The target is the HTH-type transcriptional activator HxlR, from Bacteroidota.

Target sequence: MRLLWFIIEGFQRPSELQRKIPGASSRVLNVQLKELENHELVEKIIYPVVPPKVEYFLTEFGKSLIPVIGAIGQWGDEHDQRLRTLIEKNIQP

Starting binder: PSLEEEKIDAILDIIIAIITAIIAIKNAKKLGLSKKQVKALLGLAKTAIKTSLMILEELEEEEEAHQ

Modelled complex:
């Protein structure tokens, strides 16, 4: 869910997205990006430069989900610290 | 960010994915969602859960390597 949320916020390059989700390996990130493409939510653009530049953009279909995903993401942001505290209490060393 | 913070992030993403799936299943008609939109939301939720579990597995492997 966070990956699409960051693309909605304007993070387009794999390196930018990787920095936003540091716990995800490049393998995990690529699985997530592939699924976004498979559902026609994003399109990948490969620029003909050296080294190659890759960016991900929302499709019109992807934009149609913004009201739903945006509302859920906004709820998550509003309750972020509370949710993290609850999770932390249930994960003890 | 610490390993614990990264685990919390992954668990939080699972929670958000489950909420997304419930909303897509129970509220599609009320929200005016097409069948294609519902399928995409469920696909996103499935992938988010799968990849968050992969993150947790990778973080557990990293933690064990440092013990």
């Amino acid at each position: 869910m966070r990956l699409l949320w960051f693309i909605i916020e304007g993070f387009q390059r794999p390196s930018e997205l990787q920095r936003k989700i540091p716990g995800a390996s490049s393998r995990v990130l690529n699985v997530q990006l592939k699924e976004l493409e498979n559902h026609e939510l994003v399109e990948k653009i490969i620029y003909p430069v050296v080294p190659p530049k890759v960016e991900y953009f929302l499709t019109e279909f992807g934009k149609s989900l913004i009201p739903v995903i945006g509302a859920i993401g906004q709820w998550g942001d509003e309750h972020d610290q509370r949710l993290r505290t609850l999770i932390e209490k249930n994960i003890q060393p | 960010p610490s390993l614990e913070e990264e685990k919390i992030d992954a668990i939080l993403d699972i929670i958000i994915a489950i909420i997304t799936a419930i909303i897509a299943i129970k509220n599609a008609k009320k929200l005016g969602l097409s069948k294609k939109q519902v399928k995409a939301l469920l696909g996103l939720a499935k992938t988010a859960i799968k990849t968050s579990l992969m993150i947790l597995e990778e973080l557990e492997e990293e933690e064990e390597a440092h013990q």

All structures and outcomes here are computed predictions, judged at the binding interface, and none has been measured.

The first mutant, L41I + E58I, is strongly disfavored by the calculation. In the starting design, the binder's Leu41, on its second helix, rests against the target's Leu65, Val68 and Ile69, while its Glu58 hydrogen-bonds to the target's Ser25 and forms a salt bridge with Arg27. Isoleucine can make neither polar interaction, and at position 41 it brings a branch closer to the backbone. The mutant cannot be placed reliably on the target, so the cause remains uncertain.

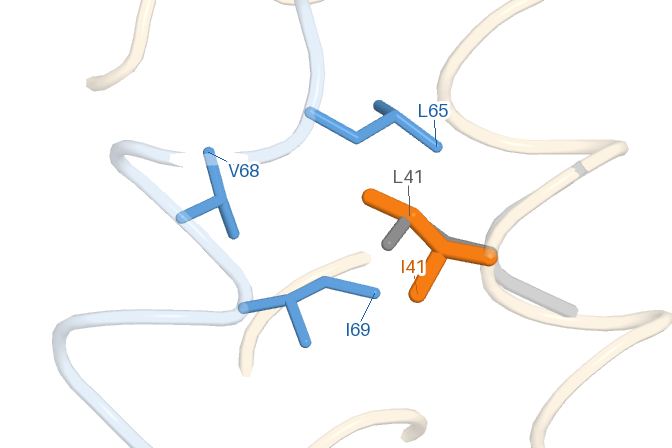
L41I beside the target's Leu65, Val68 and Ile69, with the old side chain in gray, the new one in orange and target residues in blue. Here and below, any dashes link polar atoms that lie close in one sampled model; the text counts only contacts that most of the models share.

P1E + Q37I + L41Y + L59Y is predicted to bind much worse than the starting design. The binder's Pro1 normally touches the target's Pro22, and its Leu59 only grazes Gly23. Binder Gln37 lies against the target's Phe61 and Leu65 and hydrogen-bonds to Ser64. Isoleucine forfeits that bond, and tyrosine may be too bulky for the site Leu41 fills, but the model gives no dependable arrangement in which to check.

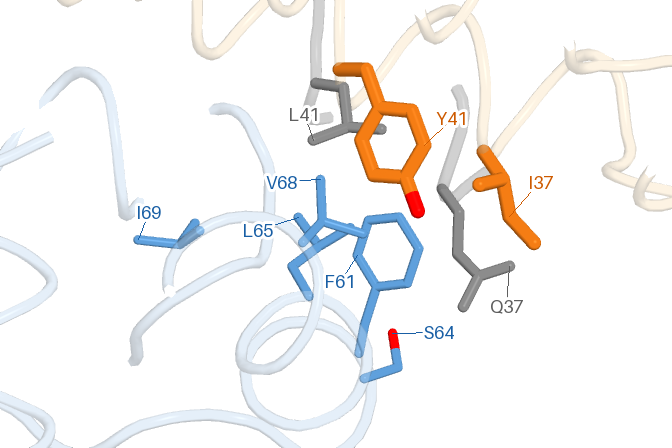
L41Y and Q37I with the target's Phe61, Ser64, Leu65, Val68 and Ile69.

The calculation also heavily disfavors A40V + L41H. The binder's Val40 keeps alanine's contact with the target's Phe61 and adds the target's own Leu41. Binder His41 meets the same Leu65, Val68 and Ile69 as before, while binder Ala48 loses the target's Met1. Keeping the same neighbors does not guarantee a good fit: a polar ring may suit this greasy patch poorly, or valine may crowd it.

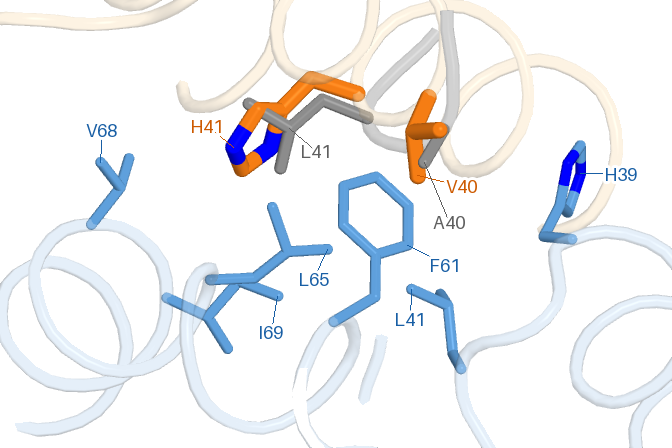
L41H and A40V among the target's Leu41, Phe61, Leu65, Val68 and Ile69.

With A10L + K36E, predicted binding is worse. Binder position 10 only brushes the target's Arg2 as either residue. At binder position 36, glutamate still touches the target's Phe61 but loses lysine's salt bridge to Glu40, and the charge reversal plausibly turns attraction into repulsion. The binder's Pro1 and Glu6 also lose their contacts, and its Asp9 no longer pairs with the target's Arg2.

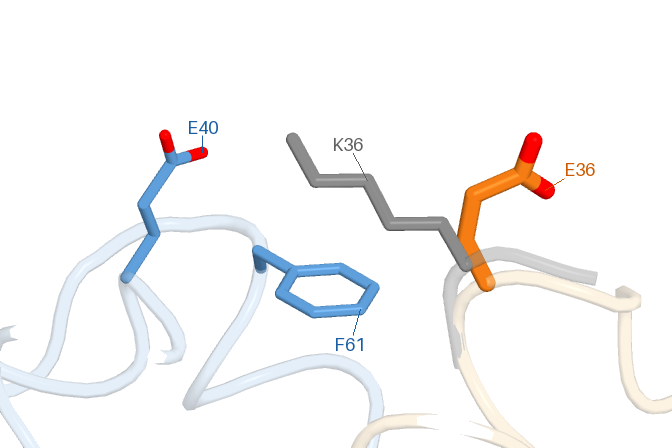
K36E next to the target's Glu40 and Phe61.

L41Y + G43V + T51R + E58Y is disfavored by a wide margin. The binder's Thr51 sits among the target's Val28, Val31 and Gln32 and hydrogen-bonds to the last, a setting that may not accommodate a long, charged arginine. The mutant also enlarges binder Gly43, near the target's His39, replaces Leu41 and removes the charge of Glu58. Its position on the target is too uncertain to apportion blame.

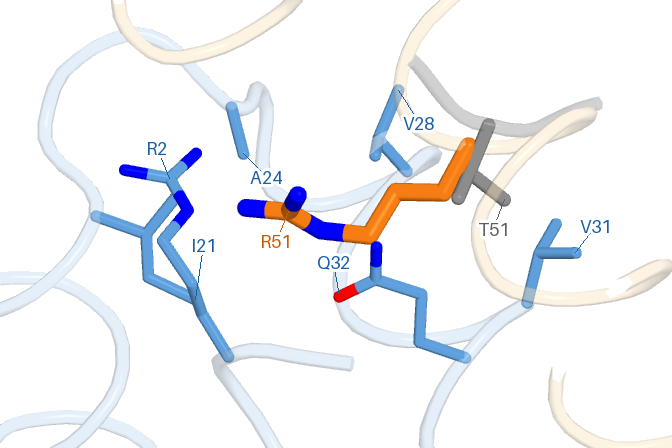
T51R, laid onto the earlier design's pose, near the target's Val28, Val31 and Gln32.

E6M is predicted to bind better and becomes the incumbent, the design that subsequent mutants build on and are compared with. Binder position 6, on the first helix, lies against the target's Gly23 both before and after, so the contacts do not explain the gain. An uncharged, flexible methionine may simply be more comfortable than a carboxylate against this loop.

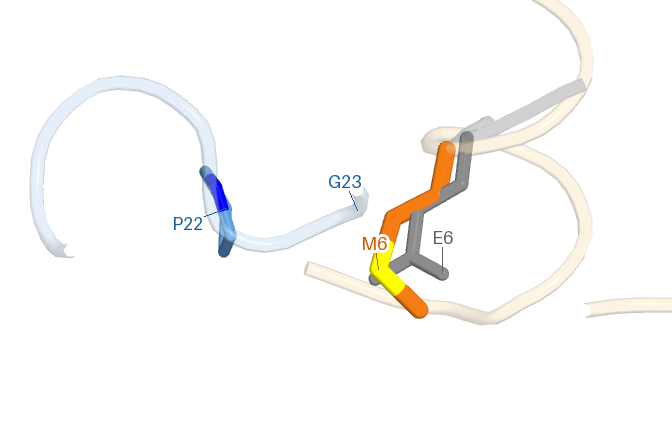
E6M beside the target's Pro22 and Gly23.

Next, I8V + Q37D + L41M + I55V is strongly disfavored. Every substituted binder residue gives something up. Val8 keeps the target's Arg84 and Ile87 but loses Glu88, Asp37 loses Phe61 and the hydrogen bond to Ser64, Met41 loses Leu65, and Val55 loses Gly23. New contacts from binder Asp9 and Leu44 evidently do not compensate. Even conservative substitutions can thin an interface when combined.

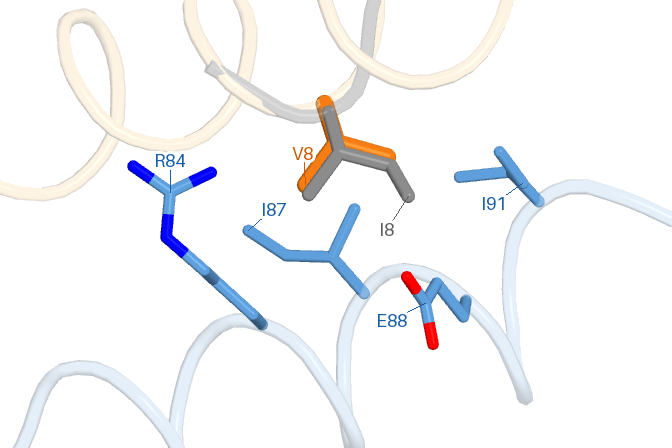
I8V with the target's Arg84, Ile87, Glu88 and Ile91.

The prediction for D9E + I16V + A17R + K36A is much worse binding, with no trustworthy placement of the binder. In the incumbent, binder Asp9 pairs with the target's Arg84, Lys36 pairs with Glu40, and Ile16 rests on Met1 and Trp75. Alanine cannot keep the Glu40 salt bridge, valine offers less hydrophobic surface, and an arginine at binder position 17 would stand near the target's Met1 and positively charged Arg2. Any of these could contribute.

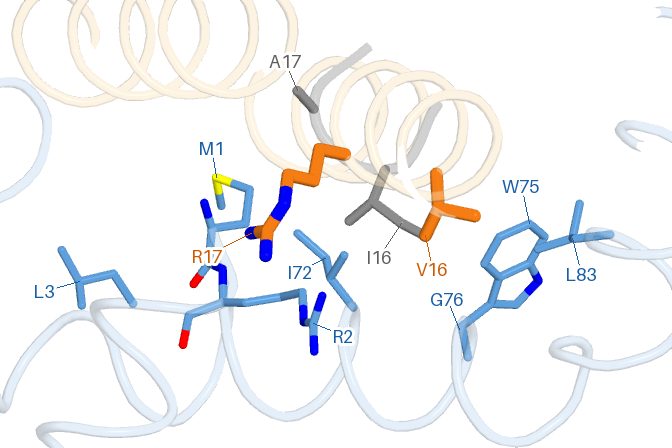
I16V and A17R, laid onto the earlier design's pose, near the target's Met1, Arg2 and Trp75.

D13E + A40G is favored by the calculation, and both substitutions are carried forward. In the incumbent, the binder's Asp13 has only a fleeting contact with the target's Met1 and Arg2. Glu13, longer by one carbon, hydrogen-bonds to their backbone and leans on Met1. A carboxylate suits this spot because backbone NH groups at the start of a helix lack partners within it.

Binder Gly40 largely withdraws from the target's Phe61, as does Gln37. Meanwhile binder Leu44 gains the target's Leu4 and Ile69, and Lys50 forms a salt bridge with Glu35. The second helix may be settling differently, so the credit cannot go to either substitution alone.

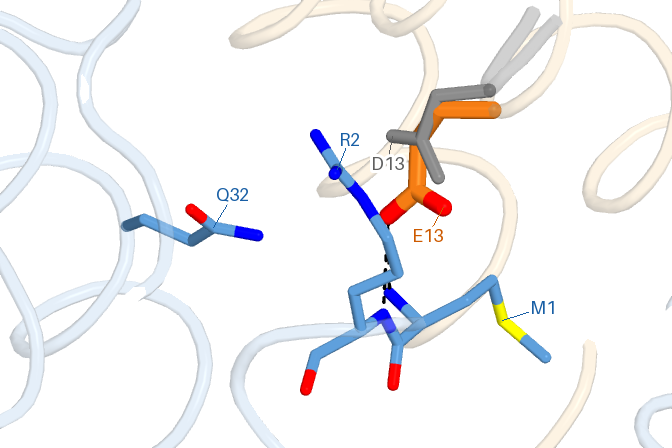
D13E with the target's Met1, Arg2 and Gln32.

L12R leaves predicted binding about the same, and the incumbent stays. The binder's Leu12 lies against the target's Leu83, Arg84 and Ile87. Arginine keeps Leu83, hydrogen-bonds to the backbone of Gly76 and forms salt bridges with Asp77 and Asp80, but it loses Ile87 and brings its charge close to Arg84. The gains and costs appear to cancel.

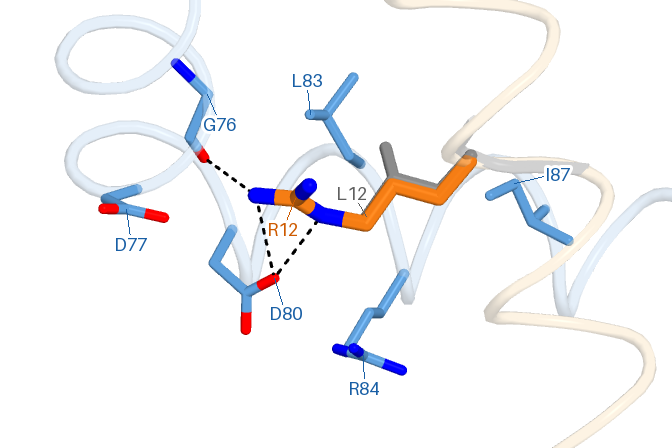
L12R among the target's Gly76, Asp77, Asp80, Leu83, Arg84 and Ile87.

L12R + N27E + A48I + S52N is predicted to bind better and becomes the new incumbent. Binder Arg12 again engages the target's Gly76, Asp77 and Asp80. Binder Glu27 has no stable partner on the target, and Ile48 and Asn52 only skim Gln32, with Ile48 also near Met1. Nearby, binder Thr47 gains a hydrogen bond to the target's Glu35 and a contact with Leu36, although Thr51 loses Val28 and Ile55 loses Gly23. Since L12R alone was neutral, the gain seems to need at least one of its companions, perhaps acting indirectly.

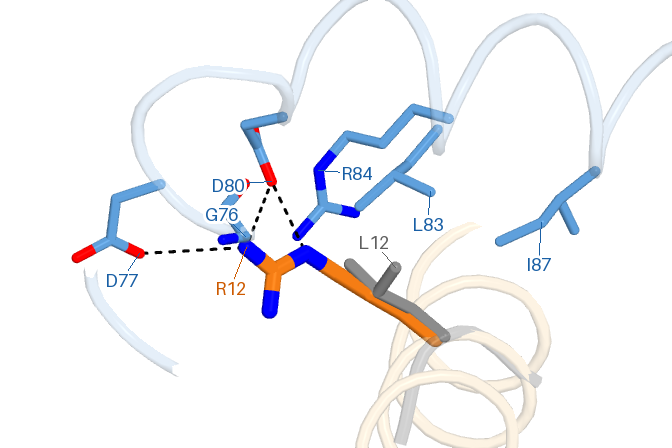
L12R with the target's Gly76, Asp77, Asp80 and Arg84.

The single substitution E13I is strongly disfavored. Isoleucine cannot accept the hydrogen bonds that binder Glu13 receives from the backbone of the target's Met1 and Arg2, and it retains only a faint contact with Arg2. Binder Pro1 also leaves the target's Pro22, Glu4 loses a hydrogen bond to Gln92, and Arg12 loses its bond to Gly76. This suggests that Glu13 helps position the whole first helix.

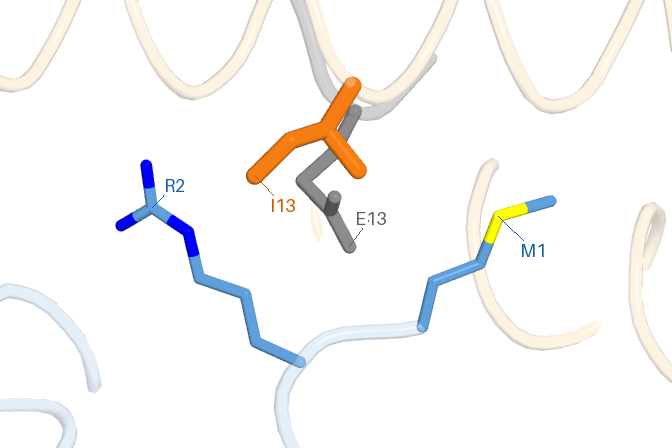
E13I beside the target's Met1 and Arg2.

M6K + E13T + G43A + K50T is predicted to bind worse. Binder Lys6 still meets the target's Gly23, and Ala43 makes firmer contact with His39 than glycine did. The threonines at binder positions 13 and 50, however, are short and uncharged, and neither holds on to the target. The backbone bonds at the target's Met1 and Arg2 disappear, as do the salt bridges to Glu35 and, from binder Lys36, to Glu40. Given E13I, the loss of Glu13 is a likely contributor.

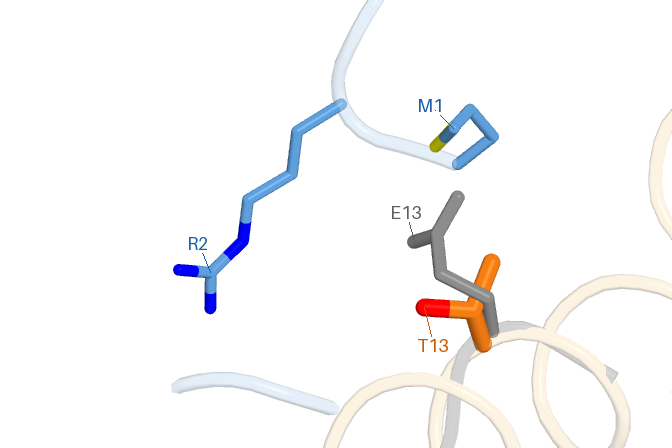
E13T beside the target's Met1 and Arg2.

The calculation sharply disfavors I8V + D9T + E13K + I16R. None of these binder positions keeps a stable contact, so the packing of Ile8 around the target's Ile87, the salt bridges from Asp9 to Arg2 and Arg84, the Glu13 hydrogen bonds and the Ile16 contact with Met1 and Trp75 all vanish. The first helix appears to pull away, plausibly because a face that has turned positive now confronts the target's arginines.

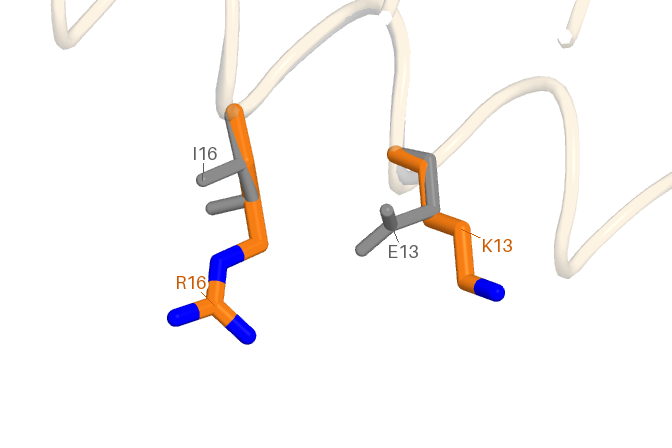
I16R and E13K, with the old binder laid onto the new pose and no target residue close enough to be drawn.

For G43T + T51H, predicted binding is far worse. Binder Thr43 rests on the target's His39, and His51 keeps the hydrogen bond to Gln32 while trading Val31 for Val28. These local contacts do not account for so large a drop. Elsewhere, binder Leu44 loses the target's Met1, Lys36 loses its salt bridge to Glu40, and Glu4 loses Gln92, so the larger side chains may be nudging the binder out of position.

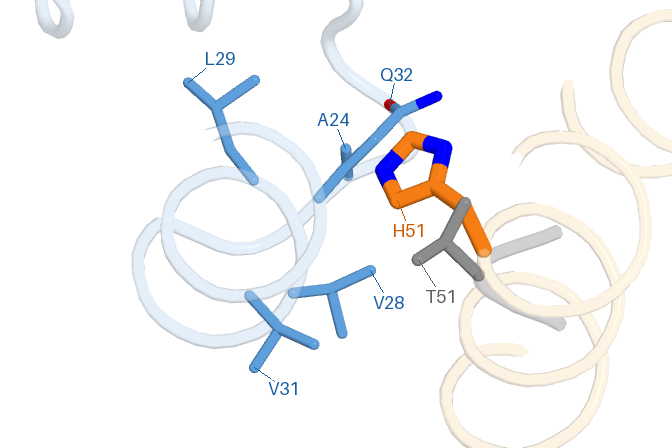
T51H among the target's Val28, Val31 and Gln32.

The calculation is essentially indifferent to E4T + K50Q, which is not kept. Binder Thr4 loses the hydrogen bond to the target's Gln92, Gln50 loses the salt bridge to Glu35, and Thr47 also stops hydrogen-bonding to Glu35. These bonds appear dispensable, perhaps because water can readily take their place.

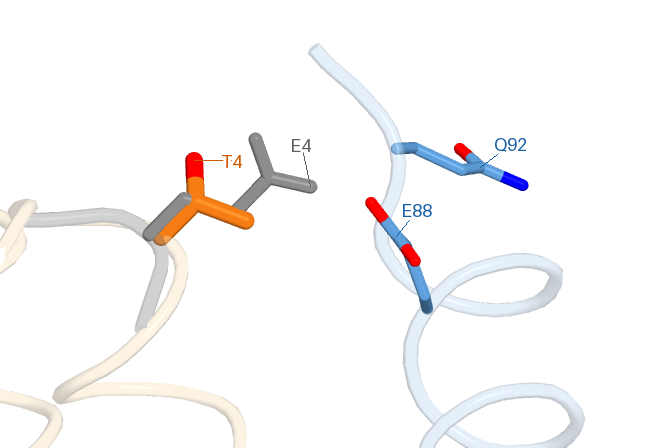
E4T near the target's Glu88 and Gln92.

E13K is predicted to bind much worse. Binder Lys13 makes no lasting contact with the target: it cannot accept hydrogen bonds from the backbone of Met1 and Arg2, and Arg2 probably repels it. Binder Arg12 loses its links to the target's Gly76 and Asp77, and Pro1 loses Pro22. As with isoleucine, the damage spreads beyond the substituted position.

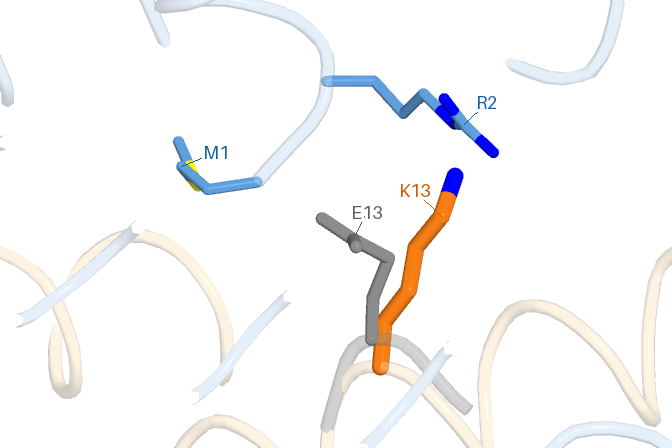
E13K beside the target's Met1 and Arg2.

P1N + E13K + I16L + I23V is heavily disfavored. Binder Leu16 keeps the target's Met1 and Trp75 and adds Ile72 and Gly76, and Val23 keeps Ile72. Binder Asn1 and Lys13, however, lose touch with the target. Because E13K causes a large drop by itself, this mutant says little about whether the hydrophobic substitutions would help.

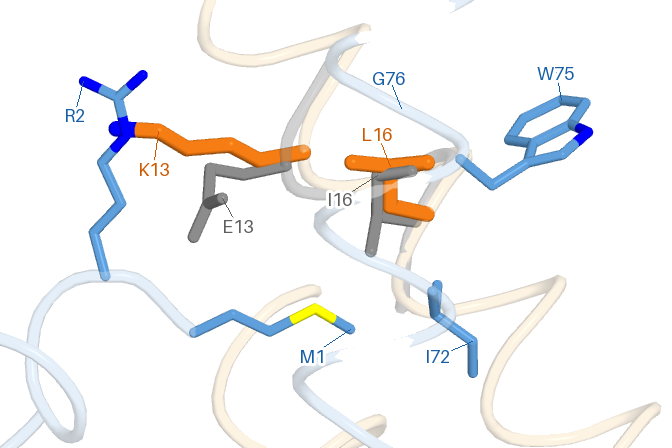
I16L and E13K with the target's Met1, Arg2, Ile72, Trp75 and Gly76.

The best design overall carries E6M + L12R + D13E + N27E + A40G + A48I + S52N. It is predicted to bind far better than the starting design, and its interface is modelled with confidence.

Final binder: PSLEEMKIDAIREIIIAIITAIIAIKEAKKLGLSKKQVKGLLGLAKTIIKTNLMILEELEEEEEAHQ

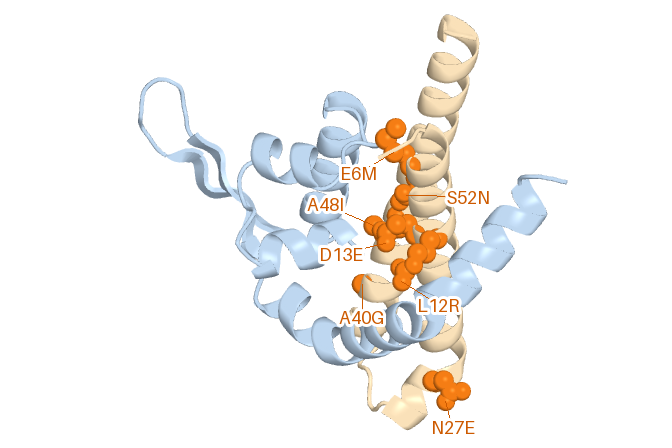
The whole final complex, with the target in pale blue, the binder in pale orange and the side chains that differ from the start as orange spheres.

Against this target, the predictions most clearly favor an acidic side chain at binder position 13, with glutamate reaching the backbone of the target's Met1 and Arg2. Along the same helix, they favor methionine over glutamate at position 6, against the target's Gly23. The best design also keeps binder Asp9 paired with the target's Arg2 and Arg84, and isoleucines at 8, 11, 15, 16, 19 and 23 along a strip formed by the target's Ile87, Trp75, Met1 and Ile72. Leucine and arginine do about equally well at binder position 12.

On the second helix, the favored designs keep binder Leu41 on the target's Leu65, Val68 and Ile69, with Leu44 alongside. They have small residues at 40 and 43, and polar partners for the target: Lys36 for Glu40, Gln37 for Ser64, Thr51 for Gln32, and Glu58 for Ser25 and Arg27. The evidence here is less direct, because these positions were changed only in combination, or in the case of Leu44 not at all. Binder positions 4 and 50 appear more forgiving.

The calculation argues most firmly against a hydrophobic or positive residue at binder position 13. It also disfavors every mutant that replaces binder Leu41, removes the positive charge at 36 or enlarges 43 or 51.